The target is the cellobiose-specific IIA component of the PTS system from Bacillota.

Target sequence: MGENTEQDLMEIIMNIIINAGNAKSDAMNAIRAAKNFDFELAEKNLKLAQDSELLAHNAQTQLLAKESDGQKIELNLLIVHSQDHLMNCITFNELARELIDLYKTMENKKD

Starting binder sequence: MDLADQLSPEEADALRELFRDLREAVVAATRGALRDLDERIESASPEEREEYRALRELQRASGIEAIRDLQTLQSIVLGDPEEDDYEAALA

This is the structural model for those sequences.
Amino acid sequence: MGENTEQDLMEIIMNIIINAGNAKSDAMNAIRAAKNFDFELAEKNLKLAQDSELLAHNAQTQLLAKESDGQKIELNLLIVHSQDHLMNCITFNELARELIDLYKTMENKKD
Amino acid sequence: MDLADQLSPEEADALRELFRDLREAVVAATRGALRDLDERIESASPEEREEYRALRELQRASGIEAIRDLQTLQSIVLGDPEEDDYEAALA
């Protein structure tokens, strides 16, 4: 459990947070595109958001595999913090999907 | 296009209530986490206490960010202003 194991764990934690942030950013851009009825761009950005969400989820899986090796108390709290980011982006991406679909419905009512 | 212009008043209000419920859930979850950290700070050694305070601030900032993202989304979708600042609620 040397210093390299703790450094690897921190890298995984940061990957969760960074990819969750990227997912939310892309989901927000997808919603903005849908508001302007640019659904090709909306779907492209939502796909990017979903890809980033998957990367964050895969990093979480790696994190769970390492959790059994014993952790400093600080790292355990960062693990909890990274989970908040992951769950937030999952919820945000699902909401973005529903809002894009709603904007598509509104386009069909425009005339 | 704002959804408020295309939804019935009842539908727009339901969506506003959903956004508010989501923000309140984030506040409640964040306050619980901060309370747990405050208890750890109270019983910690001076060195551990500083580390717990740093983690407390990170957790608080994350909660505020989540709330602001929801407010931004509500503004994008409904045109509602971003009025609330949860810094005091999460102090």
């Amino acid at each position: 459990m040397g210093e390299n194991t703790e450094q690897d764990l921190m890298e995984i934690i940061m990957n969760i947070i960074i990819n969750a942030g990227n997912a939310k950013s892309d989901a927000m851009n997808a919603i903005r595109a849908a508001k302007n009825f640019d659904f090709e761009l909306a779907e492209k950005n939502l796909k990017l958001a979903q890809d980033s969400e998957l990367l964050a989820h895969n990093a979480q899986t790696q994190l769970l595999a390492k959790e059994s090796d014993g952790q400093k108390i600080e790292l355990n709290l960062l693990i909890v913090h990274s989970q908040d980011h992951l769950m937030n982006c999952i919820t945000f991406n699902e909401l973005a999907r529903e809002l894009i679909d709603l904007y598509k419905t509104m386009e069909n009512k425009k005339d | 296009m704002d959804l408020a212009d295309q939804l019935s008043p009842e539908e727009a209000d339901a969506l506003r209530e959903l956004f508010r419920d989501l923000r309140e859930a984030v506040v409640a979850a964040t306050r619980g986490a901060l309370r747990d950290l405050d208890e750890r700070i109270e019983s910690a050694s001076p060195e551990e206490r500083e580390e717990y305070r740093a983690l407390r601030e990170l957790q608080r900032a994350s909660g505020i960010e989540a709330i602001r993202d929801l407010q931004t989304l509500q503004s994008i979708v409904l045109g509602d202003p971003e009025e609330d600042d949860y810094e005091a609620a999460l102090a």

All structures and binding outcomes here are computed predictions, not measurements.

Problem: What happens to affinity when A28→D is introduced into the binder?

Solution: Predicted affinity holds about steady. Neither alanine nor aspartate keeps contact with the target from this spot in helix 1, which probably explains the indifference. The starting design remains the running best.

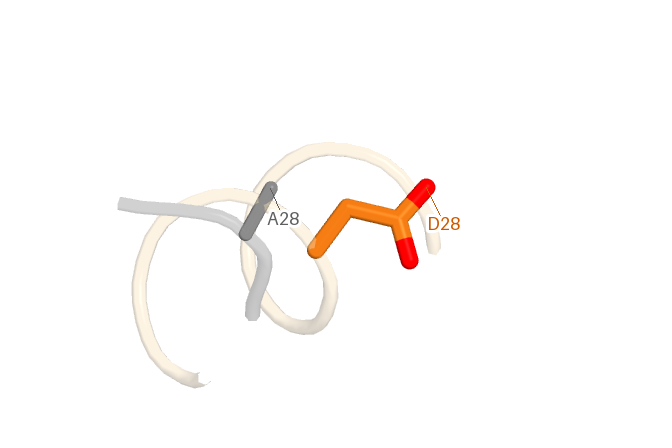
A28→D, with no target residue near enough to draw; close-ups show old side chains gray, new ones orange and target residues blue. These views use one predicted model apiece and draw its polar contacts as dashes; only those that persist from model to model count as bonds in the text.

Problem: Does M1→P + Q6→L + E51→F improve binding, or is it a liability?

Solution: It improves predicted binding, and all three changes carry forward. In the binder's opening loop, P1 keeps target F37 and Y103 but gives up M106 and a backbone hydrogen bond to K35. L6 adds target F37 and Y103 to glutamine's contact with M106. In helix 2, F51 meets target I73 and L77, where glutamate has no partner. Covering these hydrophobic patches may outweigh the losses, though no single change can be credited.

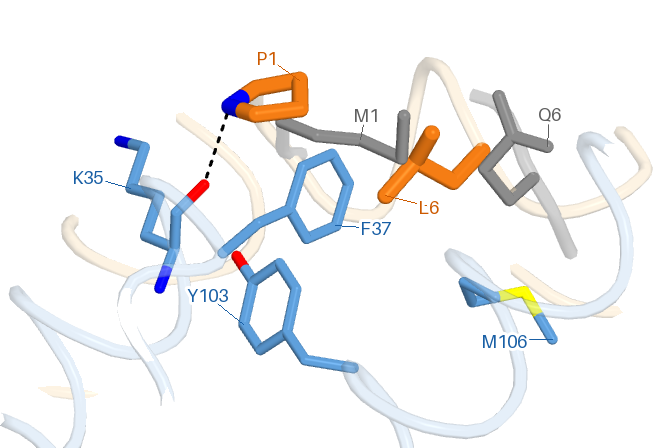
M1→P + Q6→L with target K35, F37, Y103 and M106.

Problem: Might P1→E + L3→Y + L55→K make this a weaker binder?

Solution: Yes, far weaker in the prediction, so the running best stands. The design cannot be placed reliably on the target, leaving its contacts unknown. Charges may be unwelcome where binder P1 meets target F37 and binder L55 meets target L77 and V80.

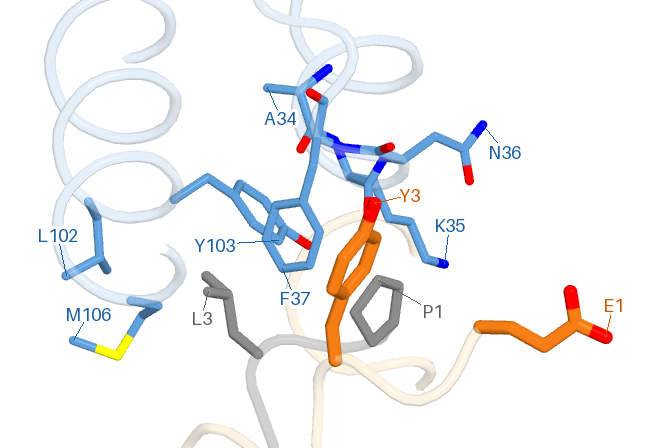
P1→E + L3→Y laid onto the earlier design's pose, with target residues including F37, L102 and Y103.

Problem: How would you describe the impact of L7→M + Q59→R on binding?

Solution: Strongly positive, by prediction, and both changes are kept. Loop residue M7 touches target M106, as leucine does. In helix 2, Q59 only grazes target D84, whereas the longer, positive arginine forms a salt bridge with it. That pairing is a plausible contributor, but neither change is tested alone.

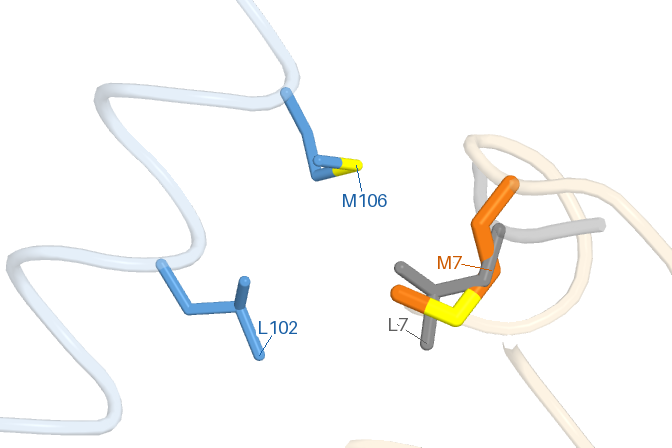
L7→M with target L102 and M106.

Problem: Will the target be bound less tightly after F51→I?

Solution: Yes, less tightly, as modelled, so F51 stays. In the running best its ring lies against target N76 and L77, while isoleucine meets only I73. The broad aromatic side chain seems to cover this patch better.

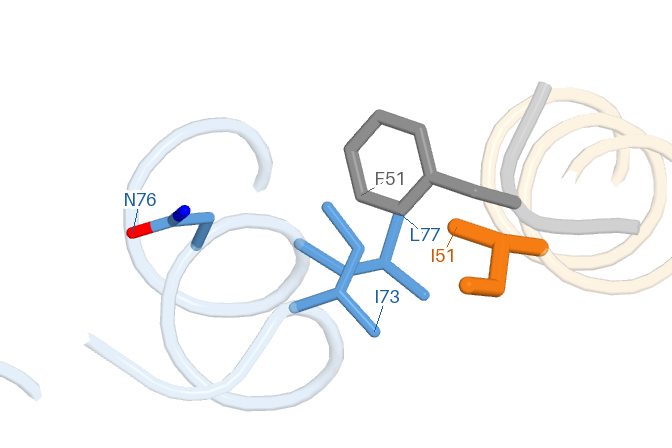
F51→I with target I73, N76 and L77.

Problem: What happens to affinity when D2→G is introduced?

Solution: Predicted affinity falls sharply, and D2 stays. The salt bridge to target K35 disappears, binder P1 loses target F37 and Y103, and binder L6 also loses Y103. With no side chain to rest against K35, flexible glycine may let the loop loosen.

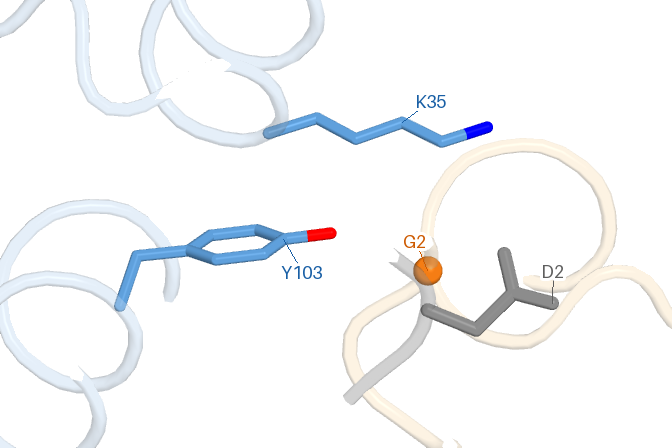
D2→G with target K35 and Y103.

Problem: Is V77→I an improvement or a liability?

Solution: It is a large predicted liability and is dropped. This helix 2 position trades target Y103 for L99, while binder L73 shifts from target M28 and L95 toward I31 and L99. One extra carbon may disturb a close fit.

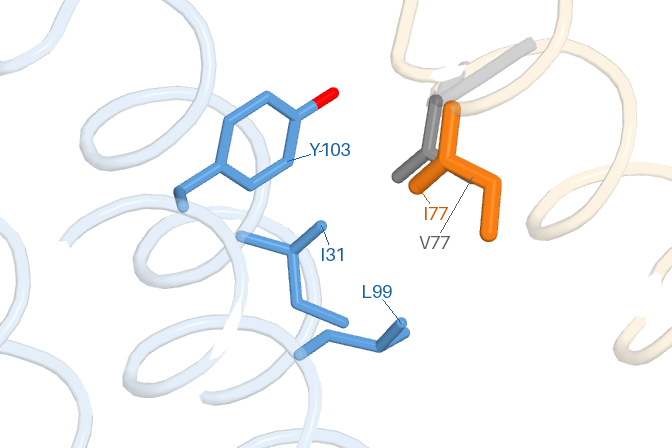
V77→I with target I31, L99 and Y103.

Problem: Could you tell me whether L6→E + L58→M weakens the binder?

Solution: Yes, it is predicted to be much weaker, and neither change is kept. E6 retains target M106 but loses F37 and Y103, whereas M58 keeps leucine's partners, target L77 and H81. A charge beside the aromatic patch is the likelier cause, though the two effects are not separated.

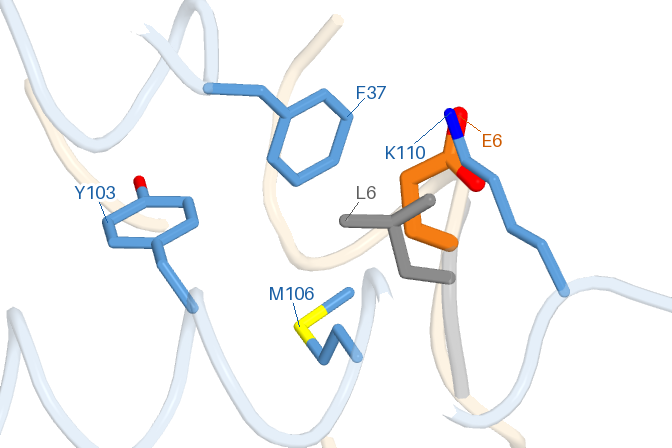
L6→E with target F37, Y103, M106 and K110.

Problem: What impact does L3→F + V77→Y have on binding?

Solution: A strongly negative one, as computed, so both are discarded. No trustworthy arrangement of the complex emerges. Binder L3 and V77 both touch target Y103 in the running best, so larger rings might crowd that area.

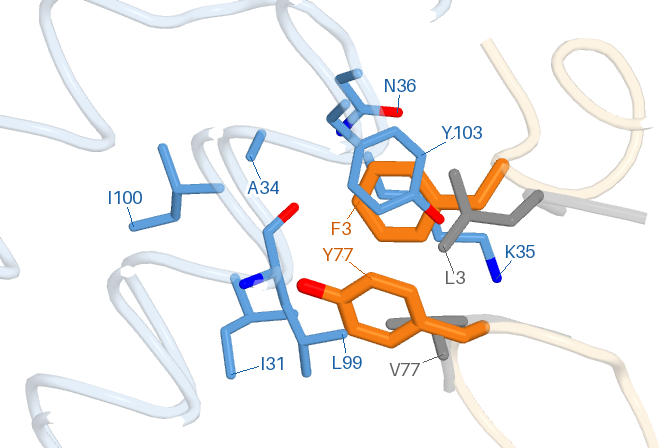
L3→F + V77→Y laid onto the earlier design's pose, with target residues including K35, L99 and Y103.

Problem: Will the target be held less tightly after D2→W?

Solution: No, about equally tightly in the prediction, and the running best keeps D2. Tryptophan gives up the salt bridge but leans against target K35, perhaps along its hydrocarbon stem. Taken with the glycine result, this suggests that contact with K35 matters more than a negative charge.

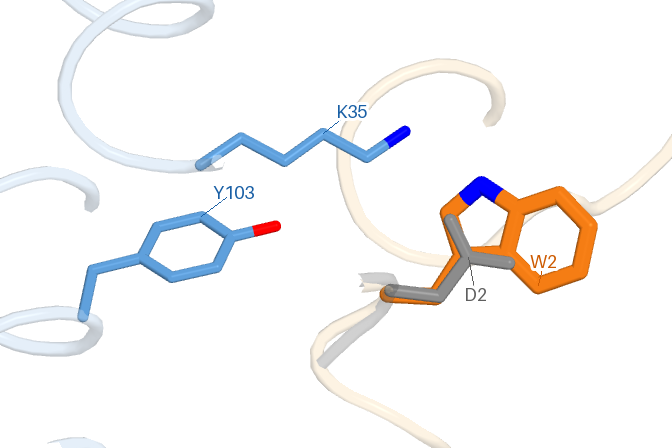
D2→W with target K35 and Y103.

Problem: How does affinity respond to L3→Y + L58→I?

Solution: Modelled affinity falls steeply, and both leucines stay. Y3 leaves target L102 and gains K35 and M106, while binder L6 loses target Y103 and M106. I58 still meets target L77 and H81. The bulky tyrosine may displace its loop neighbours, although a cost from I58 cannot be excluded.

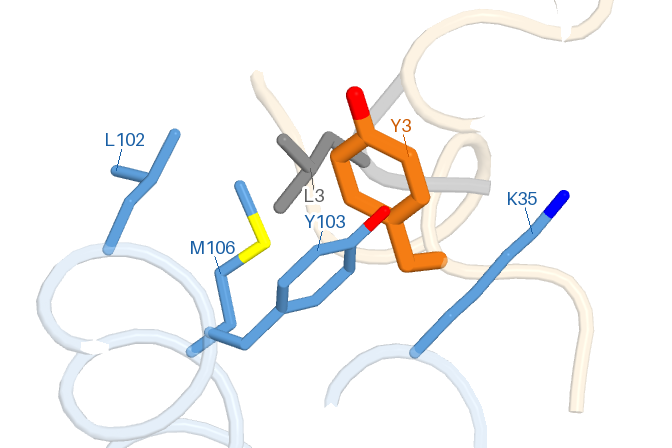
L3→Y with target K35, L102, Y103 and M106.

Problem: Does L6→Y help binding or hinder it?

Solution: It greatly hinders predicted binding, so L6 stays. Tyrosine keeps target M106 but exchanges F37 and Y103 for K110. Leucine apparently fits a hydrophobic recess that the larger ring does not.

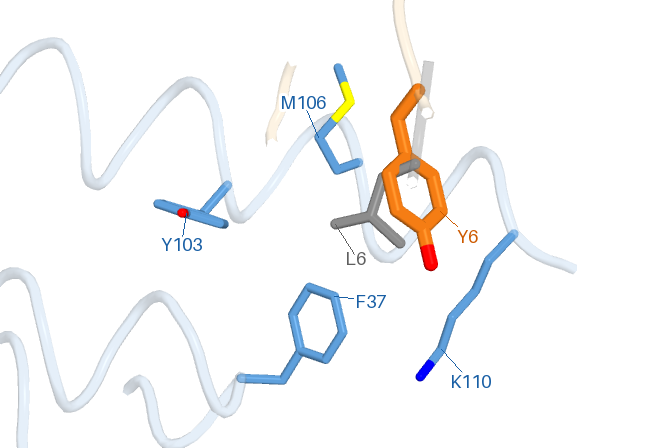
L6→Y with target F37, Y103, M106 and K110.

Problem: Might E65→S make this a weaker binder?

Solution: Yes, weaker by prediction, and E65 is retained. From helix 2, glutamate forms a salt bridge with target K24. Short, neutral serine has no lasting partner, so the missing charge pair probably explains the decline.

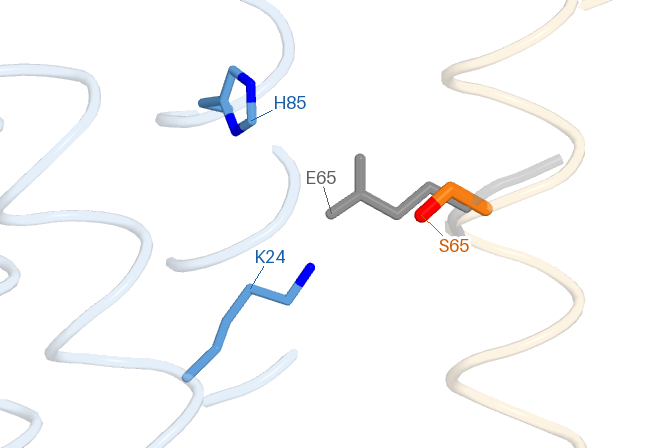
E65→S with target K24 and H85.

Problem: How would you describe the impact of E50→R?

Solution: Positive for predicted binding, and R50 joins the running best. Neither side chain at this helix 2 position holds a contact with the target in this comparison, so the contacts do not explain the gain.

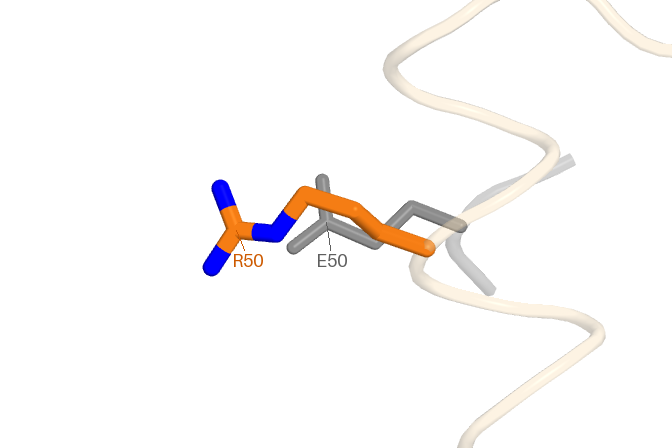
E50→R, with no target residue near enough to draw.

Problem: Will the target be bound less tightly after L73→I?

Solution: Yes, less tightly, as computed, so L73 stays in helix 2. Isoleucine keeps target M28, F92 and L95 and even adds I31, leaving the loss unexplained by contacts. Branching next to the backbone may suit the helix less well.

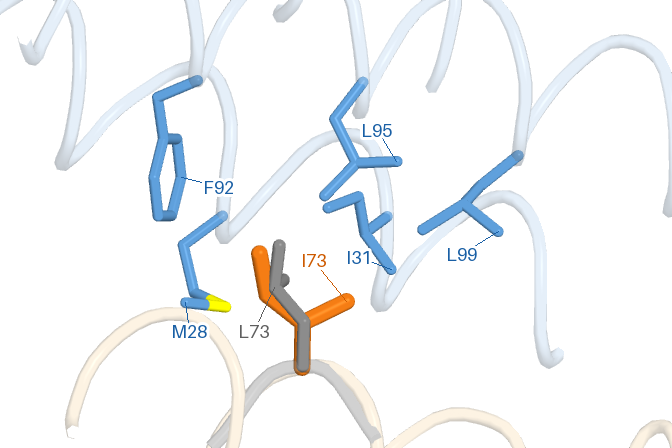
L73→I with target M28, I31, F92, L95 and L99.

Problem: What happens to affinity with L6→F + L55→M + A66→K?

Solution: Expected affinity drops a long way, and none is kept. Like tyrosine, F6 loses target Y103 and reaches K110, although it retains F37. Binder M7 also loses target L102 and M106. M55 preserves leucine's contacts, and K66 gains a salt bridge to target D84. Disruption of the loop may outweigh that bridge, but the changes are not isolated.

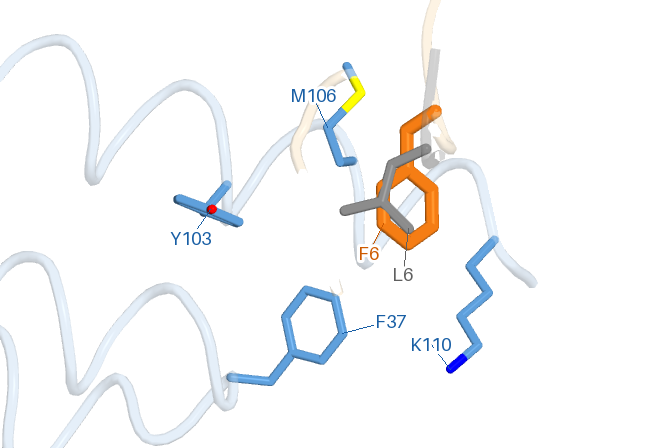
L6→F with target F37, Y103, M106 and K110.

Problem: Does E11→Y improve binding, or is it a liability?

Solution: It is a predicted liability, so helix 1 keeps E11. Glutamate forms a salt bridge with target K109, while tyrosine merely brushes target L102, which binder M7 now loses. The ring seems a poor substitute for the charge pair.

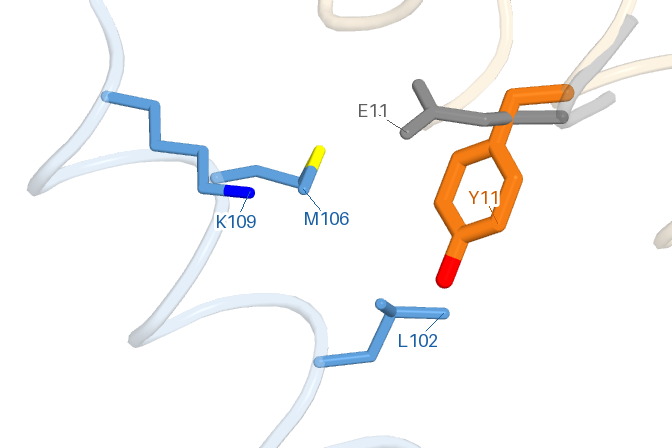
E11→Y with target L102, M106 and K109.

Problem: Can you tell me whether D2→K weakens the binder?

Solution: Yes, modelled binding is weaker, and D2 stays. The salt bridge gives way to glancing contact with target K35 and Y103. Repulsion between the lysines may prevent the close approach that aspartate and tryptophan both manage.

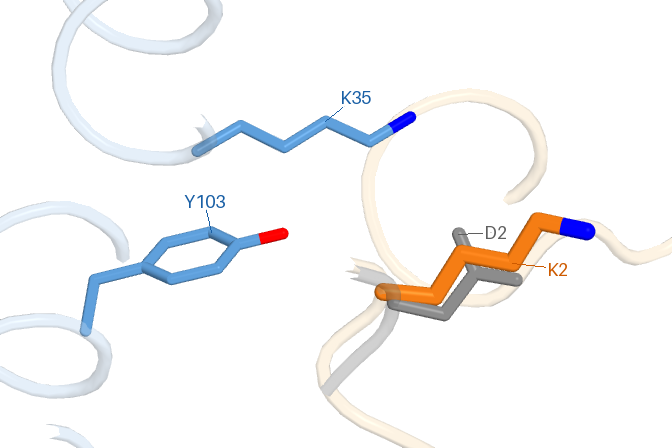
D2→K with target K35 and Y103.

Problem: What is the impact of I76→L on binding?

Solution: Positive, by prediction, and L76 is kept. This helix 2 residue retains target M28 and a backbone hydrogen bond to K35, and adds I31 and R32. Binder D69 also gains a hydrogen bond to target N88. Leucine, branching farther from the backbone, seems to fill this surface better.

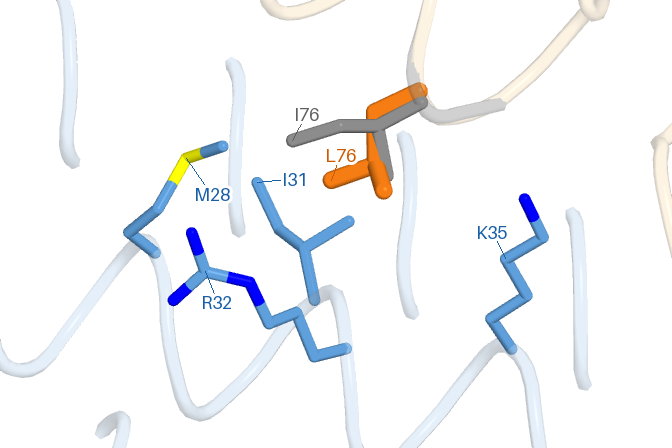
I76→L with target M28, I31, R32 and K35.

The overall best design carries M1→P + Q6→L + L7→M + E50→R + E51→F + Q59→R + I76→L. It is predicted to bind far better than the start, with a confidently modelled interface.

Final sequence: PDLADLMSPEEADALRELFRDLREAVVAATRGALRDLDERIESASPEERRFYRALRELRRASGIEAIRDLQTLQSLVLGDPEEDDYEAALA

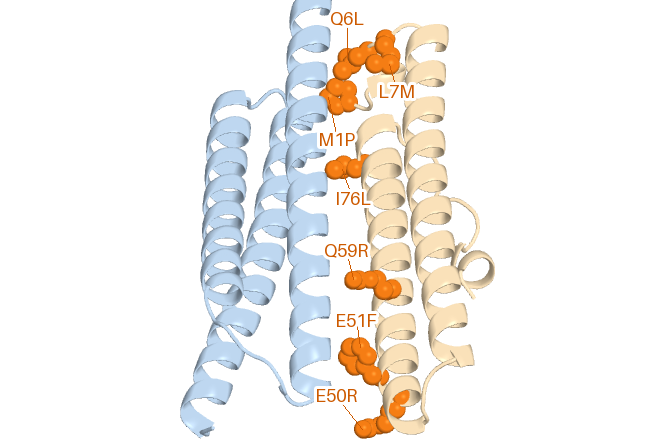
The final complex, with the target pale blue, the binder pale orange and side chains that differ from the start as orange spheres.

Against this target, the predictions favor well-fitted hydrophobic side chains in the binder's opening loop and along helix 2. Binder P1, L3, L6 and M7 cover target F37, L102, Y103 and M106. Aromatic F51, with L55 and L58, covers the patch around target L77, V80 and H81. Binder L73, L76 and V77 meet the surface around target M28, F92 and L99. Shape appears decisive there, since each is preferred to isoleucine.

The predictions also favor complementary charges: binder D2 with target K35, E11 with target K109, R59 with target D84, and E65 and D69 with target K24. In the final complex, binder R50 also pairs with target E74, a possible reason for its earlier benefit. Tryptophan serves about as well as aspartate at position 2.

They disfavor glycine or lysine at binder position 2, tyrosine at 6, isoleucine at 51, and giving up the salt bridges at 11 and 65. Rings at 3 or 77, phenylalanine at 6, and charges at 1, 6 or 55 are also suspect, although that evidence comes only from combined changes.